Editing a nanobody against a Demequina META domain-containing protein

Target, the META domain-containing protein (possibly one domain of it): MAVTTRWIAASAAGLVLMMSGCSSSTAPDPVGTWGAADNANPQLILSSDGTVTGTDGCNTLNGNWTLEGDTVEFGPFASTRMACPDVDTWLANAVSATIDFDAMHLMDSTGAQLGTLDKQES

Starting nanobody: QVQLQESGGGLVQPGGSLRLSCSASGSTSSISSMGWYRQALGKQRELVANIFRSGIAIYIDSVKGRFTISRDNAKNMVYLQMNSLKPEDTAVYFCNAFVPSRGGRGPGDNYWGQGTQVTVSS

Co-folded model of the target and the binder:
Amino acid sequence: MAVTTRWIAASAAGLVLMMSGCSSSTAPDPVGTWGAADNANPQLILSSDGTVTGTDGCNTLNGNWTLEGDTVEFGPFASTRMACPDVDTWLANAVSATIDFDAMHLMDSTGAQLGTLDKQES
Amino acid sequence: QVQLQESGGGLVQPGGSLRLSCSASGSTSSISSMGWYRQALGKQRELVANIFRSGIAIYIDSVKGRFTISRDNAKNMVYLQMNSLKPEDTAVYFCNAFVPSRGGRGPGDNYWGQGTQVTVSS
């Protein structure tokens, strides 16, 4: 009568593992392409080897990234030096970012936001 | 346009607590994040905590575990609960809201409150 009937109920206790034993919250994954691949659109491509390539809409950007806690930190960008008077090159000023699901929020050296890049499908 | 109104600053002893509040009004549906920045006398303004519309929050290392940011999206409110306050937390605290650019190409806009003084002194 006891456990055998419960059962079933006892196996339901294993369900707790599924609810609580689900994957713990995972660290953000900065690897990927951020920003549309259109002319004049800003874009960053973060690689698993810690490199960053991309464009601020005018110039090519190259650098490195590391993950410090929940914040992506960029090394200084090396960039080409074309003049594009009609393009706001705000992305070149980014020093860090926060990954918010499919959005990368870019910040300047004071932590103030510069803009947001959406993750692209691979 | 977005207008921000802070409240909750004051004088408190080391180890004490304060709760800052900020209300946003105006074109609030376009706000993607709200946050708190601080400026100590003779220093640059720095991020303290930021919270995105998704609920993701970021903190600088010096306040992790002591400060908690939260938001009420329906009321366009952001709060900063400051516990275990230290003299080095003394600063003017500014509420911030960020509005992304229309179309996503350009930089977004940062909006700032007038600031509220927090003084931690024995």

The site centres on target residues 110 to 115, a loop running into a strand, gripped by the binder's framework, CDR1 and CDR3. CDR2 meets target Thr98, Asp100 and His105, while CDR3 also reaches target Asn41, Asp88 and Trp90. Numbering is sequential along each chain, not by an antibody scheme.

All structures and binding changes here are computed, not measured in a laboratory. Each round edits the binder's best design so far, called the reference.

Round 1. Problem: Binder Gly108 in CDR3 makes a backbone-to-backbone hydrogen bond with target Leu114. Classify Gly108Phe as affinity-enhancing, affinity-reducing or neutral. Solution: Strongly affinity-reducing, by prediction. No reliable pose emerges. Such close backbone pairing probably leaves no room for a ring.

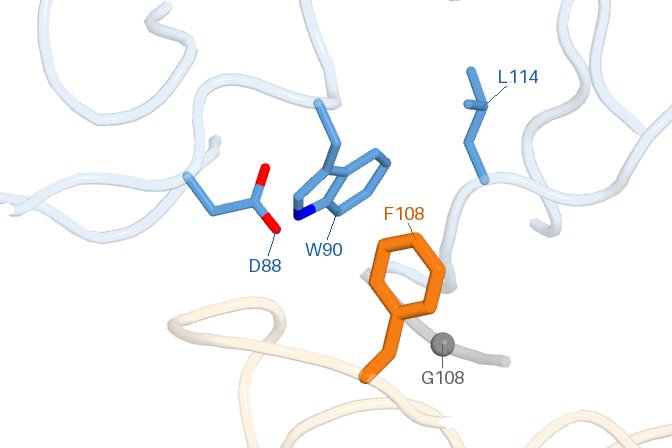
Gly108Phe near target Asp88, Trp90 and Leu114, with the old side chain gray, the new one orange and target residues blue. These views use one predicted model apiece and draw its polar contacts as dashes; only those that persist from model to model count as bonds in the text.

Round 2. Problem: Binder Phe98 in CDR3 rests against target Gln113, Leu114 and Gly115. Should Phe98Asn be considered a downgrade from the reference? Solution: Yes, a large predicted downgrade, with no dependable docking. A small polar amide presumably cannot cover the strand as the flat ring does.

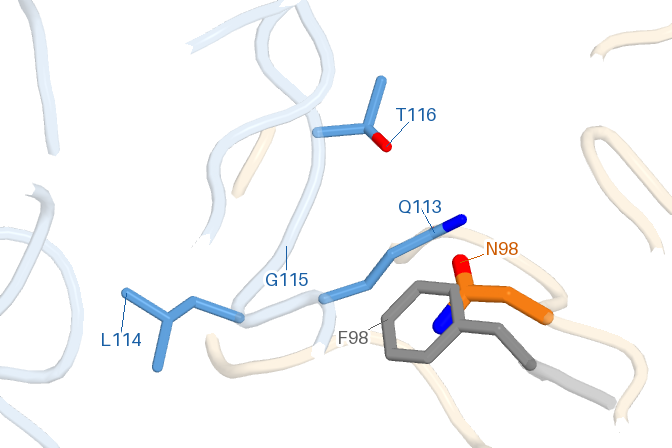
Phe98Asn beside target residues Gln113 to Thr116.

Round 3. Problem: Binder Phe52 in CDR2 lies against target Thr98 and His105. Characterise the effect of Phe52Asp on binding. Solution: Very unfavourable: predicted binding suffers and the binder's placement becomes uncertain. Aspartate gives up the aromatic surface and may be repelled by nearby target Asp100.

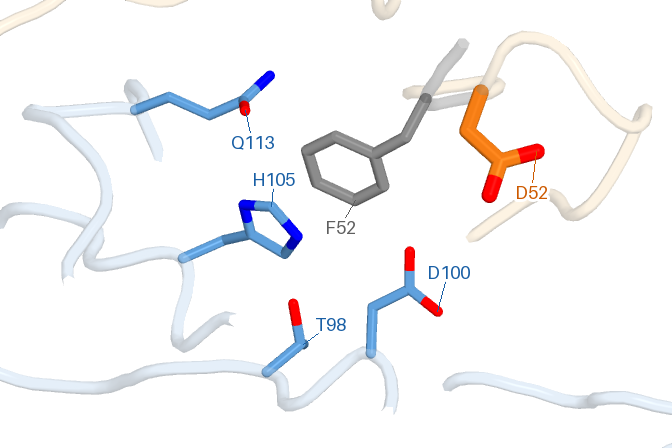
Phe52Asp with target Thr98, Asp100, His105 and Gln113.

Round 4. Problem: Binder Phe98 covers target Gln113 to Gly115. What does Phe98Trp do to affinity? Solution: It reduces predicted affinity, though a pose survives. Tryptophan keeps target Gln113 and Gly115 but trades Leu114 for Thr116. Aromatic character seems to help, with the larger ring fitting less well.

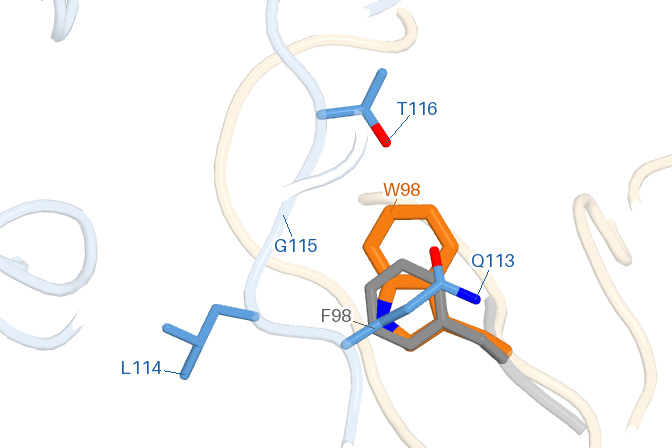
Phe98Trp against target residues Gln113 to Thr116.

Round 5. Problem: Binder Asn110 in CDR3 hydrogen-bonds to the backbone of target Gln113. Does Asn110Tyr weaken or strengthen the association? Solution: It is predicted to weaken it greatly, leaving no credible complex. Tyrosine's hydroxyl probably sits too far out to replace the short amide's bond.

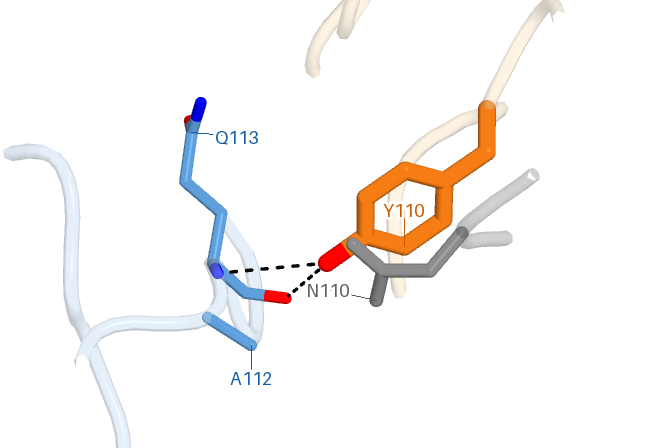
Asn110Tyr near target Ala112 and Gln113.

Round 6. Problem: The ring of binder Phe98 spans target Gln113 to Gly115. Does Phe98Thr make the association less stable? Solution: Yes, much less stable in the model, which cannot settle on a pose. Short, branched threonine likely leaves most of that surface uncovered.

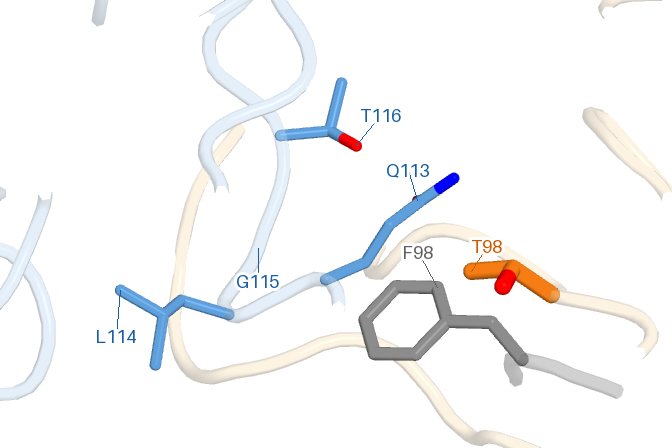
Phe98Thr alongside target residues Gln113 to Thr116.

Round 7. Problem: Binder Pro107 in CDR3 touches target Asp88 and Trp90. Classify Pro107Ile by its effect on affinity. Solution: Sharply affinity-reducing, as computed, with no trustworthy pose. Isoleucine is also nonpolar, so the missing ingredient may be proline's compact ring or its restraint of the loop.

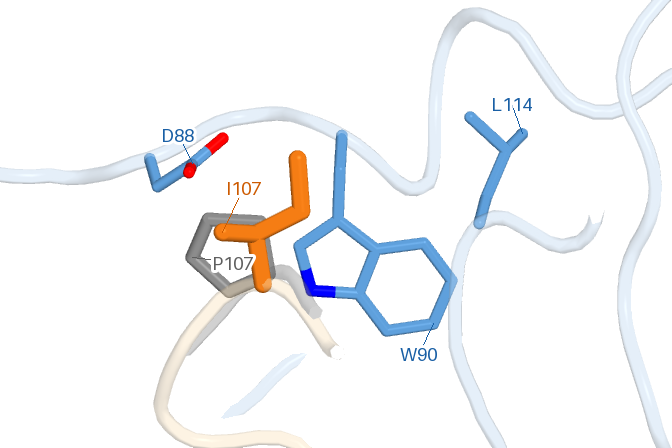
Pro107Ile with target Asp88, Trp90 and Leu114.

Round 8. Problem: Binder Asn110 bonds to the backbone of target Gln113. Is Asn110Leu a downgrade from the reference? Solution: Yes, a steep predicted downgrade, without a convincing bound arrangement. Leucine is similar in size but its side chain cannot hydrogen-bond, suggesting that the amide itself matters.

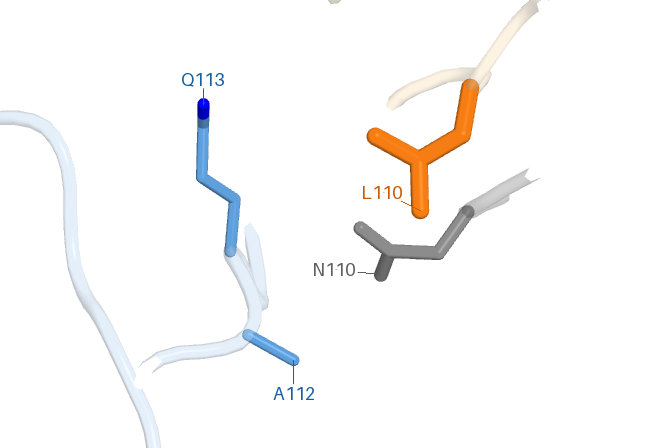
Asn110Leu beside target Ala112 and Gln113.

Round 9. Problem: Binder Arg105 in CDR3 touches and hydrogen-bonds to target Asn41, and makes a backbone hydrogen bond with target Trp90. Characterise the effect of Arg105Met. Solution: Favourable: predicted binding improves, and this becomes the reference. Met105 lies against target Asp118 instead. Binder Gly106 gains a backbone-to-backbone bond with target Thr116, while binder Pro107 leaves target Asp88. The flexible, uncharged side chain probably lets CDR3 pair further along the target strand.

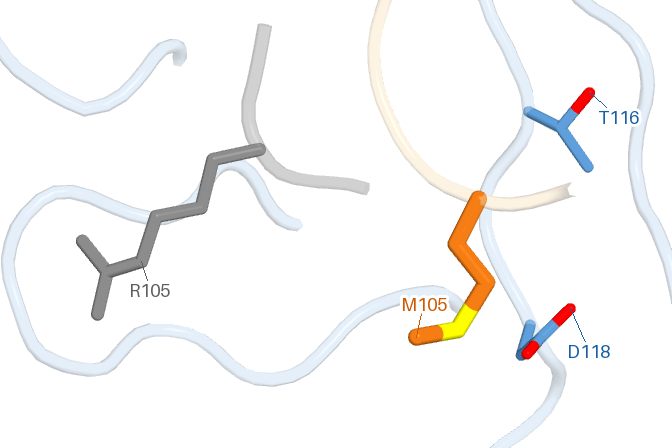
Arg105Met with target Thr116 and Asp118, the old binder overlaid on the new pose.

Round 10. Problem: Binder Gly108 pairs backbones with target Leu114. What does Gly108Asp do to affinity? Solution: It greatly reduces predicted affinity, and docking becomes unreliable. Since aspartate and phenylalanine both fare badly, the position probably needs glycine's small size or backbone freedom.

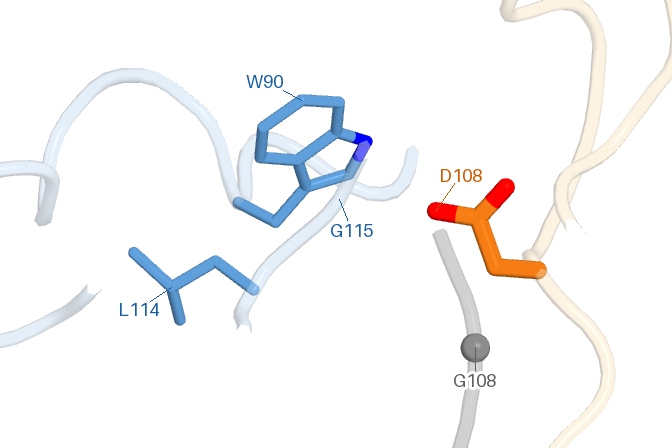
Gly108Asp near target Trp90, Leu114 and Gly115.

Round 11. Problem: In the current reference, binder Phe98 still covers target Gln113 to Gly115. Does Phe98Gly weaken or strengthen the association? Solution: It weakens the modelled association severely, and no clear pose remains. Removing the side chain likely leaves a gap over the strand.

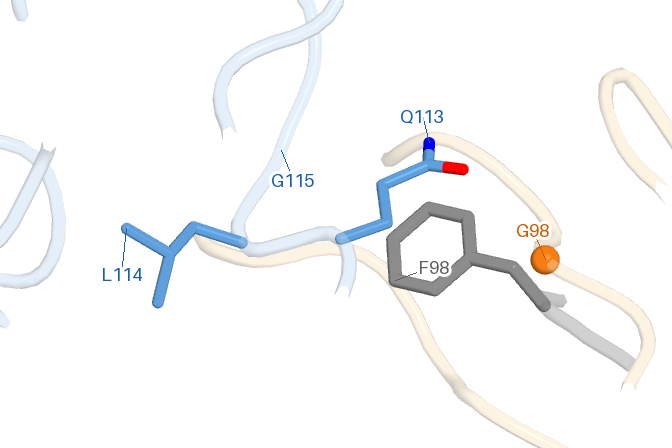
Phe98Gly with target Gln113, Leu114 and Gly115.

Round 12. Problem: Binder Phe98, lying over target Gln113 to Gly115, is edited again. With Met105 now present, does Phe98Asn make the association less stable? Solution: Yes, far less stable by prediction, again without a dependable pose. The added backbone pairing apparently cannot compensate for losing the ring.

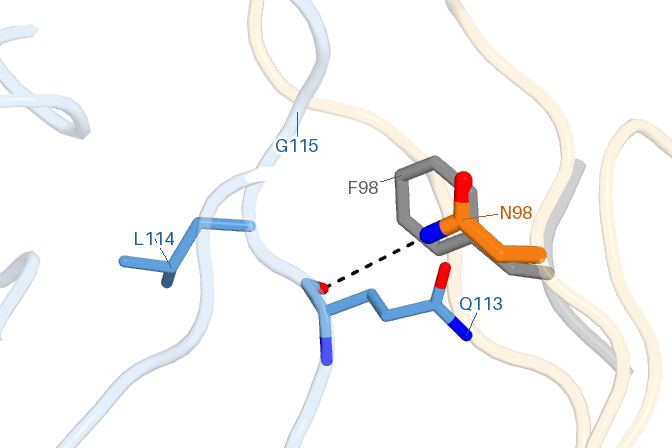
Phe98Asn beside target Gln113, Leu114 and Gly115.

Round 13. Problem: Binder Gly106 in CDR3 pairs backbones with target Thr116. Classify Gly106Ala by its effect on affinity. Solution: Strongly affinity-reducing in the prediction. The pose shifts, and Ala106 only grazes target Trp90, its Thr116 bond gone. Binder Met105 moves from target Asp118 to Asn41, binder Gly104 makes a backbone bond with target Trp90, and binder Leu47 touches target Gly111. Even a methyl group seems enough to disrupt the pairing.

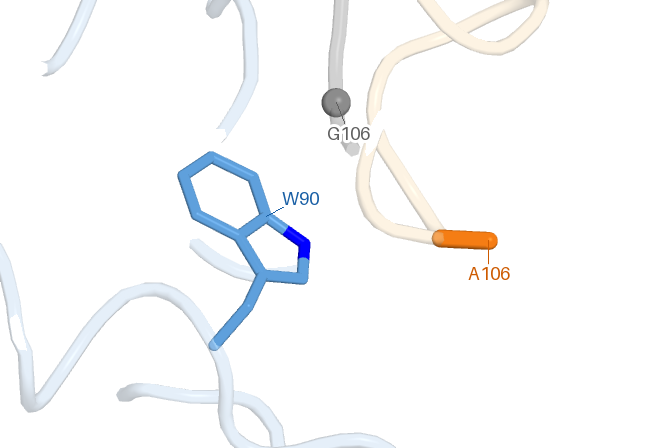
Gly106Ala near target Trp90, the old binder overlaid on the new pose.

Round 14. Problem: Binder Ser101 in CDR3 has no lasting contact with the target. Should Ser101Arg be considered a downgrade? Solution: No, a predicted upgrade, and it joins Met105 in the reference. Arg101 forms a salt bridge with target Asp88. Its length and positive charge probably let it reach a carboxylate that serine cannot.

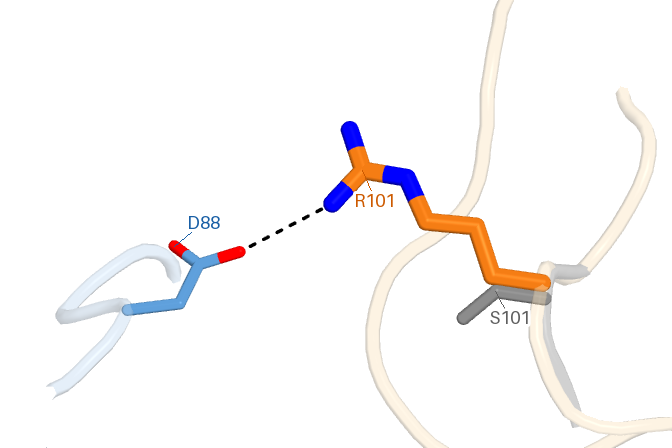
Ser101Arg with target Asp88.

Round 15. Problem: Binder Met105 now rests against target Leu117 and Asp118. Characterise the effect of Met105Gly. Solution: Very unfavourable: computed binding suffers. Gly105 makes a backbone bond with target Trp90, and binder Pro107 returns to target Asp88. The Arg101 salt bridge and the bond from binder Gly106 to target Thr116 disappear. This resembles the Arg105 arrangement, suggesting that methionine's packing holds the loop along the strand.

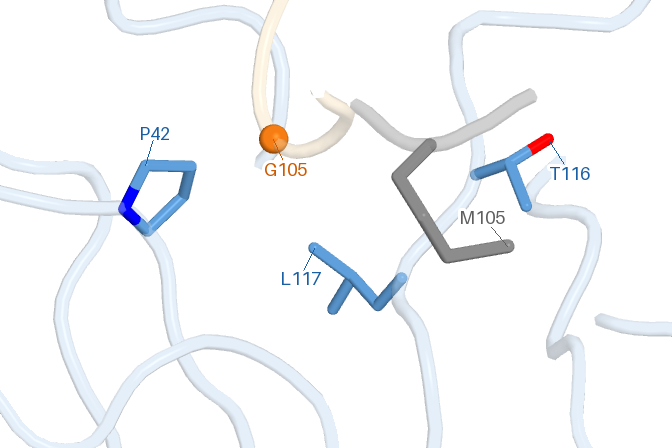
Met105Gly with target Pro42, Thr116 and Leu117, the old binder overlaid on the new pose.

Round 16. Problem: Binder Gly106 bonds to the backbone of target Thr116. What does Gly106Trp do to affinity? Solution: It reduces predicted affinity sharply. Binder Trp106 and Pro107 touch target Asp88, and binder Gly104 makes a backbone bond with target Trp90. Lost are the Thr116 pairing, the Arg101 salt bridge and Met105's contact with target Asp118. As with alanine, a side chain here seems incompatible with the paired loop.

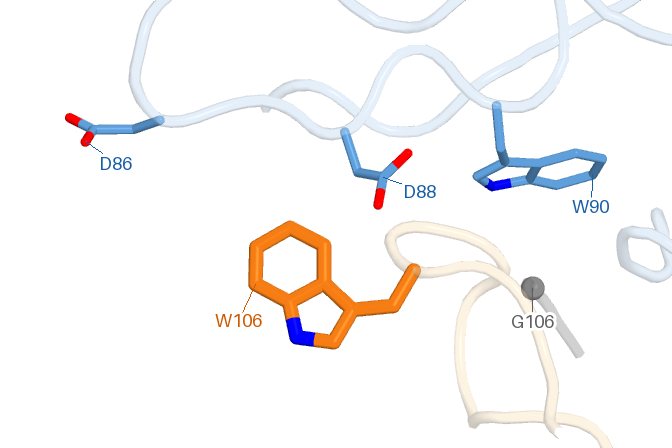
Gly106Trp with target Asp86, Asp88 and Trp90, the old binder overlaid on the new pose.

Round 17. Problem: Binder Ser54 in CDR2 hydrogen-bonds to target Asp100 and touches target Phe101. Does Ser54Ile weaken or strengthen the association? Solution: It weakens the predicted association greatly. Ile54 keeps the Phe101 contact but loses the hydrogen bond, and binder Phe52 loses target Thr98. The carboxylate likely needs a polar partner, and the extra bulk may displace CDR2.

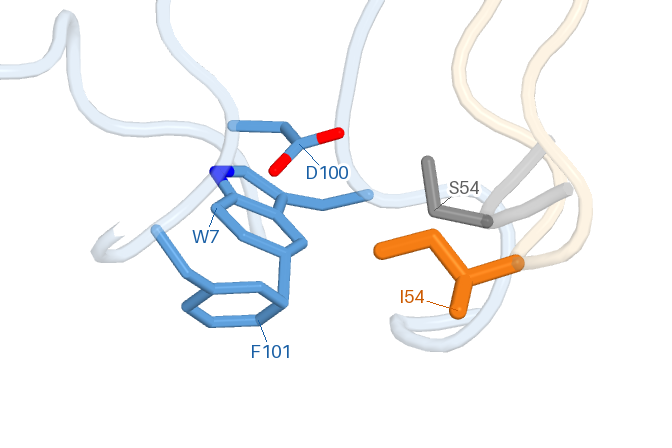
Ser54Ile near target Trp7, Asp100 and Phe101.

The best design carries Arg105Met and Ser101Arg. It is predicted to bind far better than the start, with a confidently modelled interface.

Final nanobody: QVQLQESGGGLVQPGGSLRLSCSASGSTSSISSMGWYRQALGKQRELVANIFRSGIAIYIDSVKGRFTISRDNAKNMVYLQMNSLKPEDTAVYFCNAFVPRRGGMGPGDNYWGQGTQVTVSS

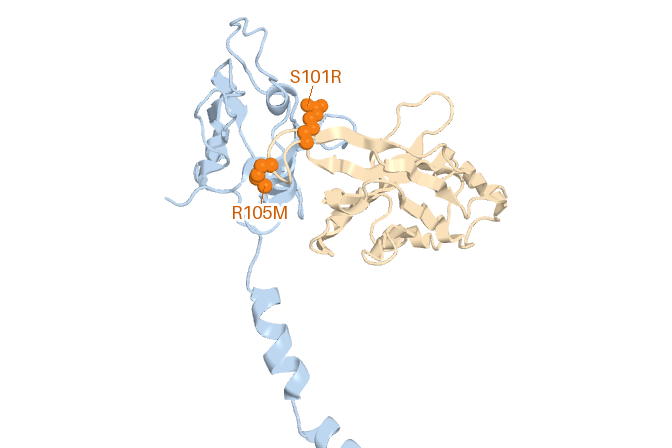
The whole final complex, with the target pale blue, the binder pale orange and side chains that differ from the start as orange spheres.

The predictions favour a CDR3 that follows the target strand from Gln113 to Asp118. Binder Gly106 and Gly108 pair backbones with target Thr116 and Leu114, and Asn110 offers an amide to the backbone of target Gln113. Binder position 98 prefers phenylalanine, even over tryptophan. Position 105 does best with methionine against target Leu117 and Asp118, position 107 with proline against target Trp90, and position 101 with arginine reaching target Asp88.

In CDR2, the predictions favour aromatic Phe52 over target Thr98 and His105, and small, polar Ser54 beside target Asp100. Binder Ser33, Tyr37, Leu47 and Ile56 also contact the target but remain untested. The edits to avoid, on these predictions, add side chains at binder 106 or 108, remove the rings at 52, 98 or 107, strip the side chain from 105, or put bulky or nonpolar groups in place of the hydrogen-bonding residues at 54 and 110.